An asparagine on a loop of the target, a DUF7668 domain-containing protein, offers its backbone as a hydrogen-bonding partner to the nanobody examined here. Every structure and every verdict on binding below comes from computation, and none from experiment.

The target sequence is: MQSMDCAAVDLVKHVVELLVAGEFDAAAQVASYSRLSAEDIAEAIRSYGCILINPPSHVWQELDVISVAIAAQPTWSVVCNLWTLEEGRSDLSLVCTIAMPAGIDGPSIEIDGIYVR

The starting nanobody is: DVQLVESGGGLVQPGGSLRLSCAYSGSTSNILIMDWYRQAPGKERELVAGIGIGPYIPADSTNYADSVKGRFTISRDSAKNTVYLQMNSLKPEDTAVYYCNAIVLRGNDAEDYWGQGTQVTVSS

This is the structural model for those sequences.
């Protein structure tokens, strides 16, 4: 019940890679739904003031994942710490919702926010 | 290629102390951070303490998990390529395998390297 599918983890990883690359329009468009525009994403990262880097591989085995028990489809809330050149593992986090809708090939992702925690 | 060798684990009574060592070798010029993680039986691996190596992260900058603040101290001796974890006021809850981890910058990617682990057991 608590484990996310490998495809779901790969989708979170893909969004993070886009953020690291500065491809904020693409990140917002990969999400089936995003509360943040590409400009909102860019401003959250810019105002934090550090340079994003891609996380080490162990991060993808240790994501903070909570199953959403009341959802009609398999659904998880995910918190992923972003990594920066200046800090390594940072306090800046991507918060997203992953779902596995019936009749769809693979997971969907909603970007809920980018927060300092 | 970074190689990490932990030492200093053992059996100790509650309230006791241990010092763990992690010797690092190989291609060490791009190490950003050295961390200690621990994993207790049946639990997820958790970050215990980290120390900045450089050049981008301030050298000798440190951070700690809330559960160990005030009891554990991470430090390093750069001449010996060794990071230490001084563990004081040990509790049974500190029982775990302790792993040394190095974070190495490759382009825009952080890569991790792990030691084999050293067992710490706190028991009366």

Residues are numbered sequentially along each chain, without an antibody numbering scheme. The asparagine is target N54, which pairs with the backbone of binder N108 and A110 in CDR3 and also forms a hydrogen bond with binder D109. Binder I103, D112 and W114 cover a patch made of target P56, S57, H58 and W83. Binder L105 lies against target I53 and L85, while Y56 and I57 of CDR2 meet the target loop from L85 to E87. This starting design is the current lead until a mutation improves on it.

The first design carries D112->R in CDR3, where the aspartate rests against target P56 and H58 and hydrogen-bonds to target S57. Under this mutation, predicted affinity goes down sharply. No reliable binding pose emerges. A short, acidic side chain probably suits the start of the target helix at S57, where a long, positive arginine cannot accept the same hydrogen bond.

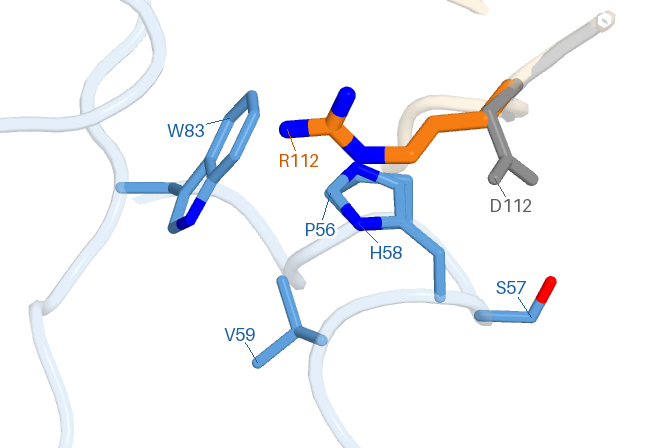
D112->R laid onto the earlier design's pose, with the old side chain in gray, the new one in orange, and target P56, S57, H58, V59 and W83 in blue. Each close-up shows one of several predicted models, with close polar atoms joined by dashes; the text counts only contacts that most of the models share.

N108->L alters a CDR3 residue that holds target N54 through its backbone. Here the mutation raises predicted binding, and the design becomes the current lead. The backbone hydrogen bond persists, so that contact does not explain the gain. Leucine may simply be better suited to the nonpolar surroundings of target V20 and I53.

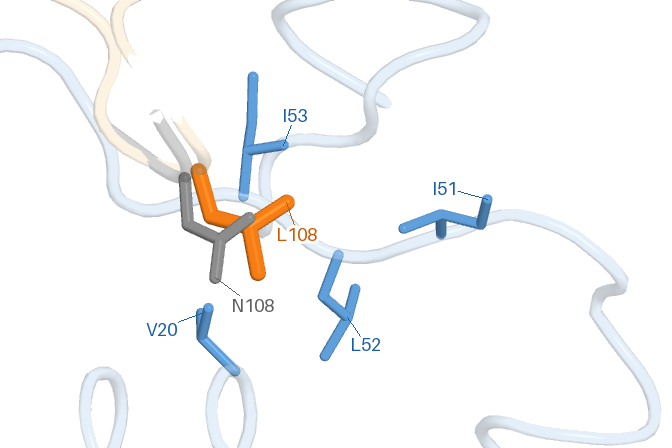
N108->L with target V20, I51, L52 and I53.

In CDR2, Y56->G removes a tyrosine that leans on target L85. Once this mutation is made, the binder is expected to grip the target more loosely than the current lead does. Glycine only grazes target L85 and E86, which suggests that the ring supplies useful cover for the leucine.

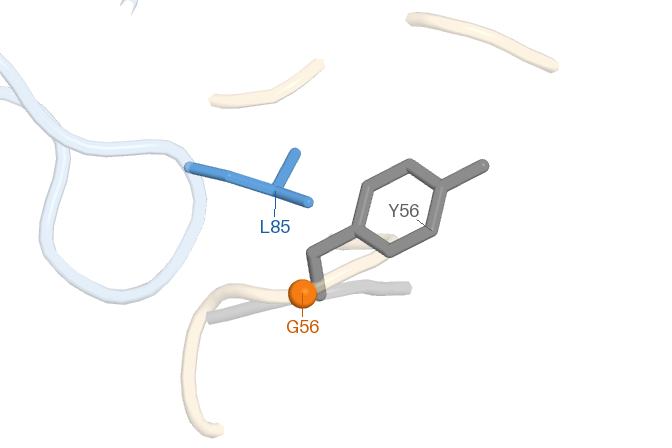
Y56->G beside target L85.

D109->Y replaces the CDR3 aspartate that hydrogen-bonds to target N54. Against the current lead, this design is predicted to be a poorer binder. Tyrosine lies against N54 without the hydrogen bond. Either the missing bond or the added bulk could be responsible, and this design alone cannot separate them.

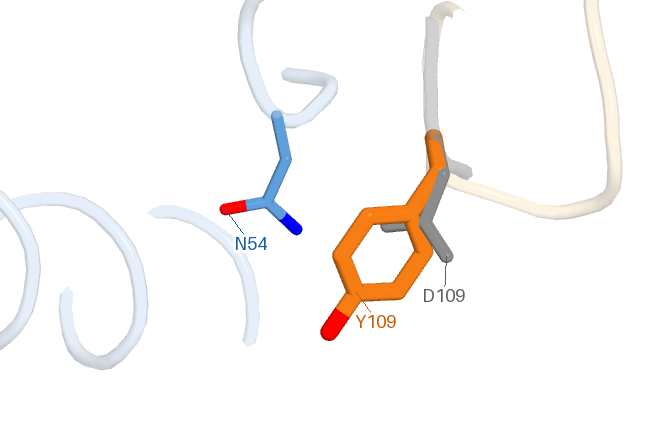
D109->Y beside target N54.

D112->E lengthens the binder's acidic side chain at target P56, S57 and H58 by one methylene group. Conservative as it is, the mutation greatly worsens modelled binding. The nanobody can no longer be placed on the target with confidence. Since the charge is retained, the position seems to depend on the particular reach and geometry of aspartate.

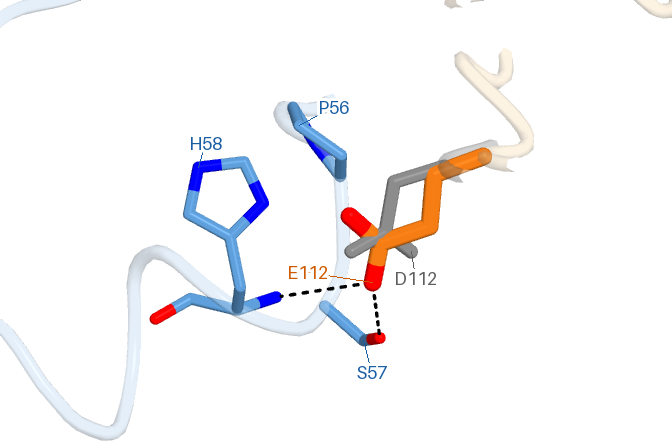
D112->E with target P56, S57 and H58.

D109->S puts a small polar residue in place of the aspartate bonded to target N54. Under this mutation, computed affinity holds about steady, and the current lead keeps its aspartate. Serine makes only faint contact with N54. The hydrogen bond therefore looks dispensable, which points to bulk as the likelier problem with tyrosine.

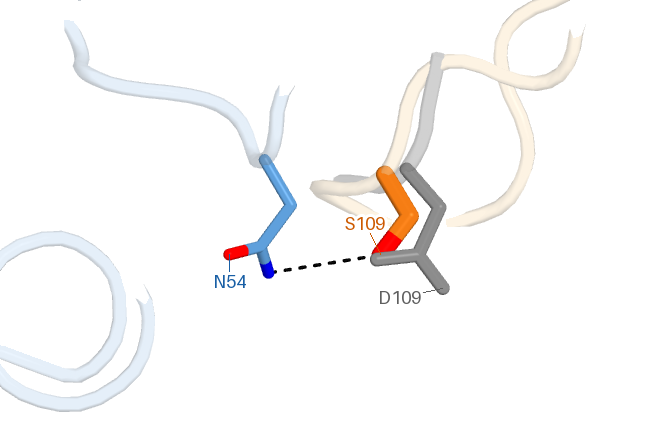
D109->S next to target N54.

In CDR1, L32->Q changes a leucine that only brushes target I53. Here the mutation lowers predicted binding severely, leaving no dependable pose. So light a contact hardly accounts for so large a loss. The leucine may help organize the binder's neighboring nonpolar side chains, a role that a polar amide would fill poorly.

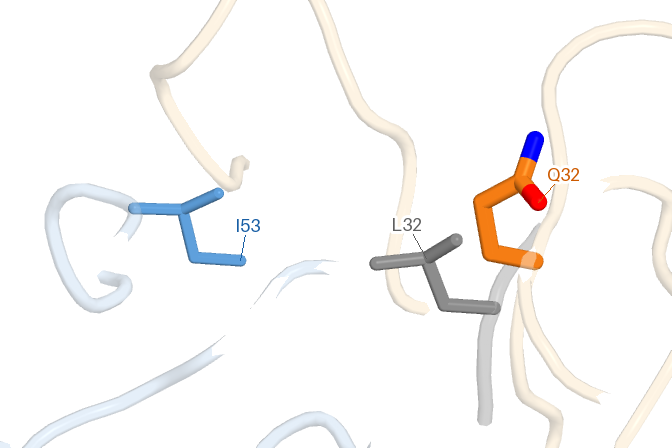
L32->Q near target I53.

L105->G removes the CDR3 side chain that sits against both I53 and L85 of the target. With this mutation made, the binder is predicted to hold the target far more loosely than the current lead does. Its position on the target becomes uncertain. The leucine probably forms a hydrophobic bridge between the two target loops, and glycine may also make CDR3 more flexible.

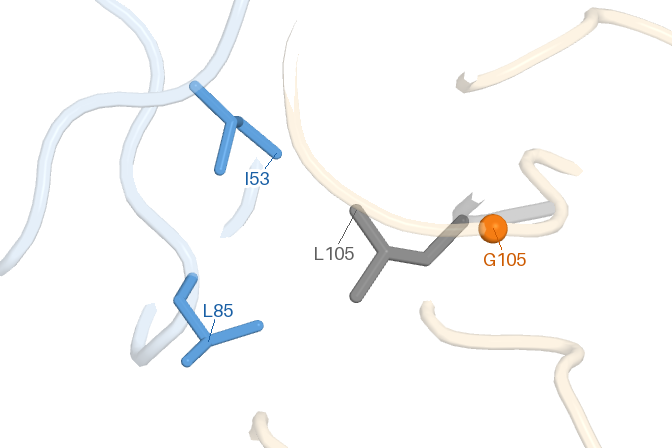
L105->G laid onto the earlier design's pose, with target I53 and L85.

N101->V lies at the base of CDR3, where the asparagine makes marginal contact with target H58. Against the current lead, the mutation is predicted to give a better binder, and it is carried forward with N108->L. Valine has no persistent contact with the target, but the hydrogen bond from binder D112 to target S57 now goes to that residue's backbone. The benefit is thus likely indirect, perhaps from settling the aspartate at the start of the helix, where free backbone amides welcome a carboxylate.

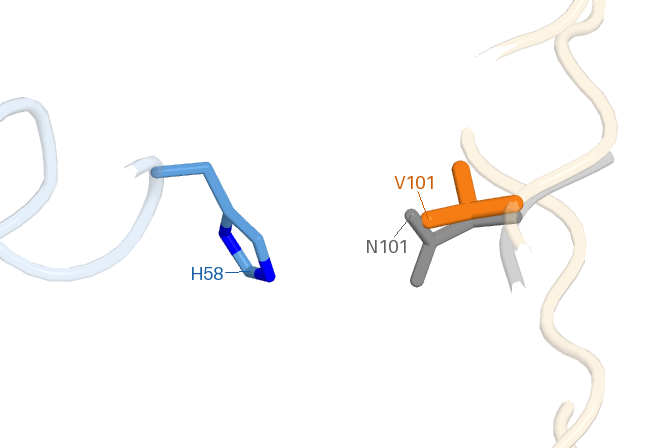
N101->V near target H58.

Consider Y56->V, which trades the binder's aromatic ring on target L85 for a small branched side chain. The mutation worsens predicted binding. Valine still rests on L85, so merely reaching that residue appears insufficient, and the broader face of tyrosine may be what counts.

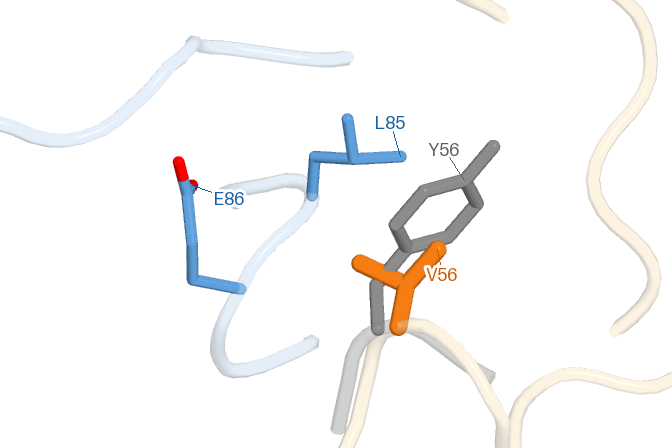
Y56->V with target L85 and E86.

D109->F exchanges the aspartate that hydrogen-bonds to target N54 for a nonpolar ring. Under this mutation, modelled affinity falls. Phenylalanine presses against N54, and the backbone of binder L108 gains a hydrogen bond to that residue, apparently without making up the cost. Together with tyrosine and serine, this suggests that the position prefers a small polar side chain.

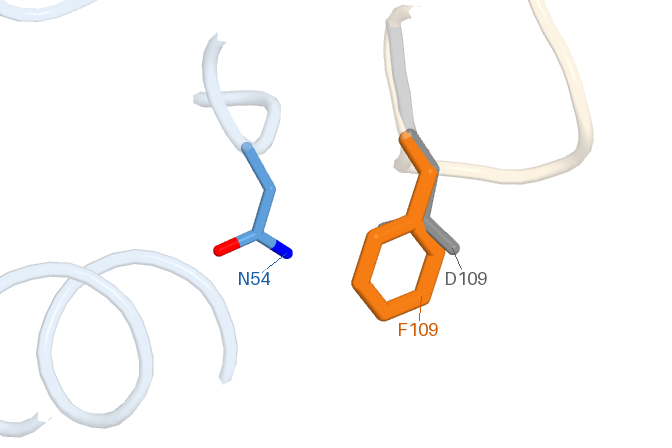
D109->F alongside target N54.

L32->N places a short amide where the binder's leucine lightly touches target I53. Here the mutation lowers computed binding by a wide margin. Asparagine makes no lasting contact with the target, and binder L105 loses its contact with target I53. As with glutamine, a polar group at this position seems to unsettle the hydrophobic cluster around L105.

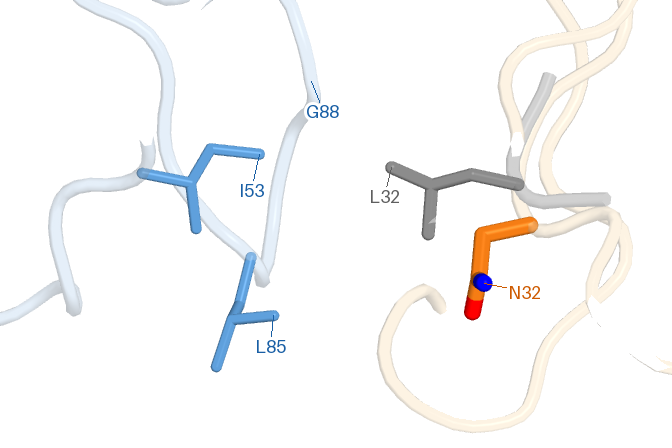
L32->N with target I53, L85 and G88.

Y56->L substitutes leucine for the tyrosine lying on target L85. Once the mutation is made, the expected grip is much looser than that of the current lead. The new side chain only skims target L85 and E86, and its branched shape may be a poor match for the space a flat ring occupies. The contacts do not explain why the penalty is larger than for glycine.

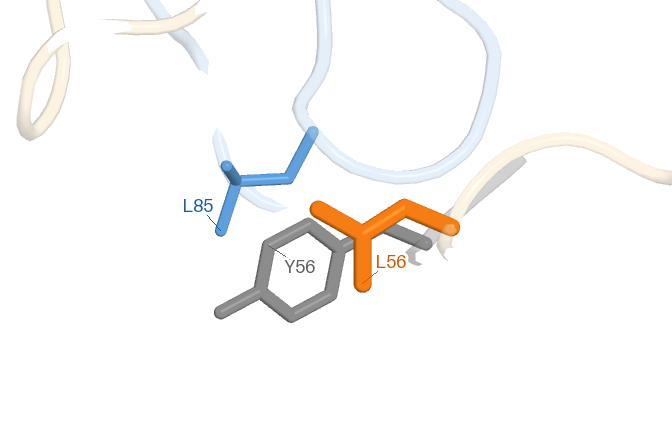
Y56->L next to target L85.

Y56->M replaces the same tyrosine, and its contact with target L85, with a long, flexible side chain. Compared with the current lead, the result is predicted to be a weaker binder. Methionine does settle against L85, but like valine it falls short of tyrosine. Hydrophobic character alone seems unable to stand in for the phenol ring.

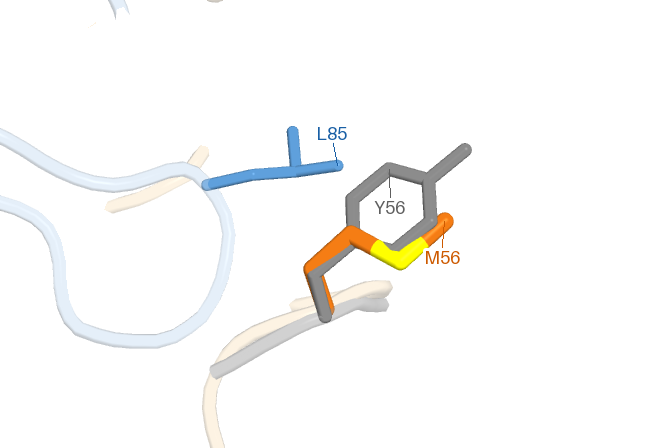
Y56->M alongside target L85.

Consider L32->V, which shortens the CDR1 leucine at the edge of target I53 while keeping it nonpolar. This mutation worsens modelled binding, though less drastically than the amides do. Valine keeps no consistent contact with the target. It plausibly has suitable chemistry for the cluster but too little reach.

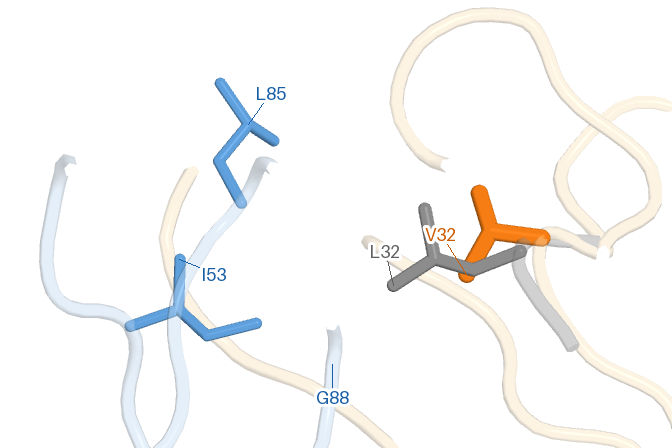
L32->V with target I53, L85 and G88.

L32->F puts an aromatic ring in place of that leucine and its glancing contact with target I53. Under this mutation, predicted affinity goes up, and the design becomes the current lead. Phenylalanine nestles against target I53, L85 and G88, and binder L108 gains a contact with target L85. The larger nonpolar side chain appears to fill space between the two target loops that leucine leaves open.

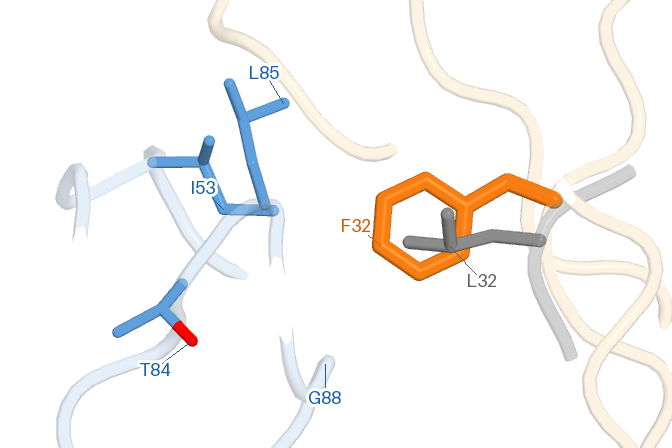
L32->F with target I53, T84, L85 and G88.

The best design overall is L32->F + N101->V + N108->L. It is predicted to bind far better than the starting nanobody, and its interface is modelled with confidence. In this complex, binder L108 lies against target V20, I53 and L85, while binder framework residues Y37 and W114 both meet target H58.

Its sequence is: DVQLVESGGGLVQPGGSLRLSCAYSGSTSNIFIMDWYRQAPGKERELVAGIGIGPYIPADSTNYADSVKGRFTISRDSAKNTVYLQMNSLKPEDTAVYYCVAIVLRGLDAEDYWGQGTQVTVSS

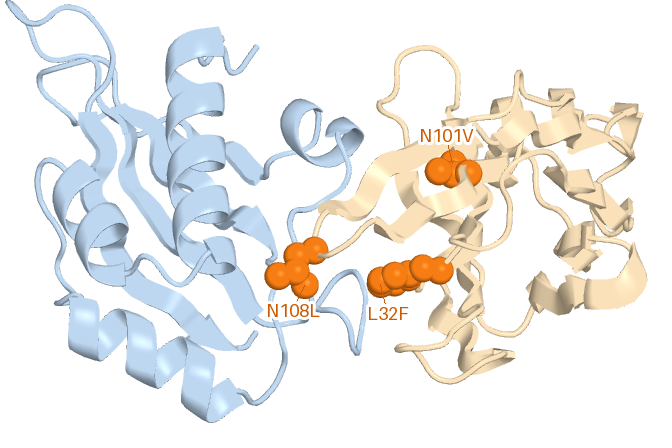
The whole final complex, with the target in pale blue, the binder in pale orange, and the side chains that differ from the start as orange spheres.

For this target, the predictions favor a binder that pairs its CDR3 backbone with target N54 and gathers large nonpolar side chains around target I53 and L85. On the nanobody, that means phenylalanine at 32, leucine at 105 and 108, and tyrosine at 56. They also favor aspartate at binder position 112, facing the start of the target helix at S57, with valine at 101 as a likely indirect support. Binder position 109 does about equally well with aspartate or serine. The binder changes to avoid are polar or shorter side chains at 32, glycine or nonaromatic hydrophobic residues at 56, loss of the side chain at 105, aromatic bulk at 109, and longer side chains of either charge at 112.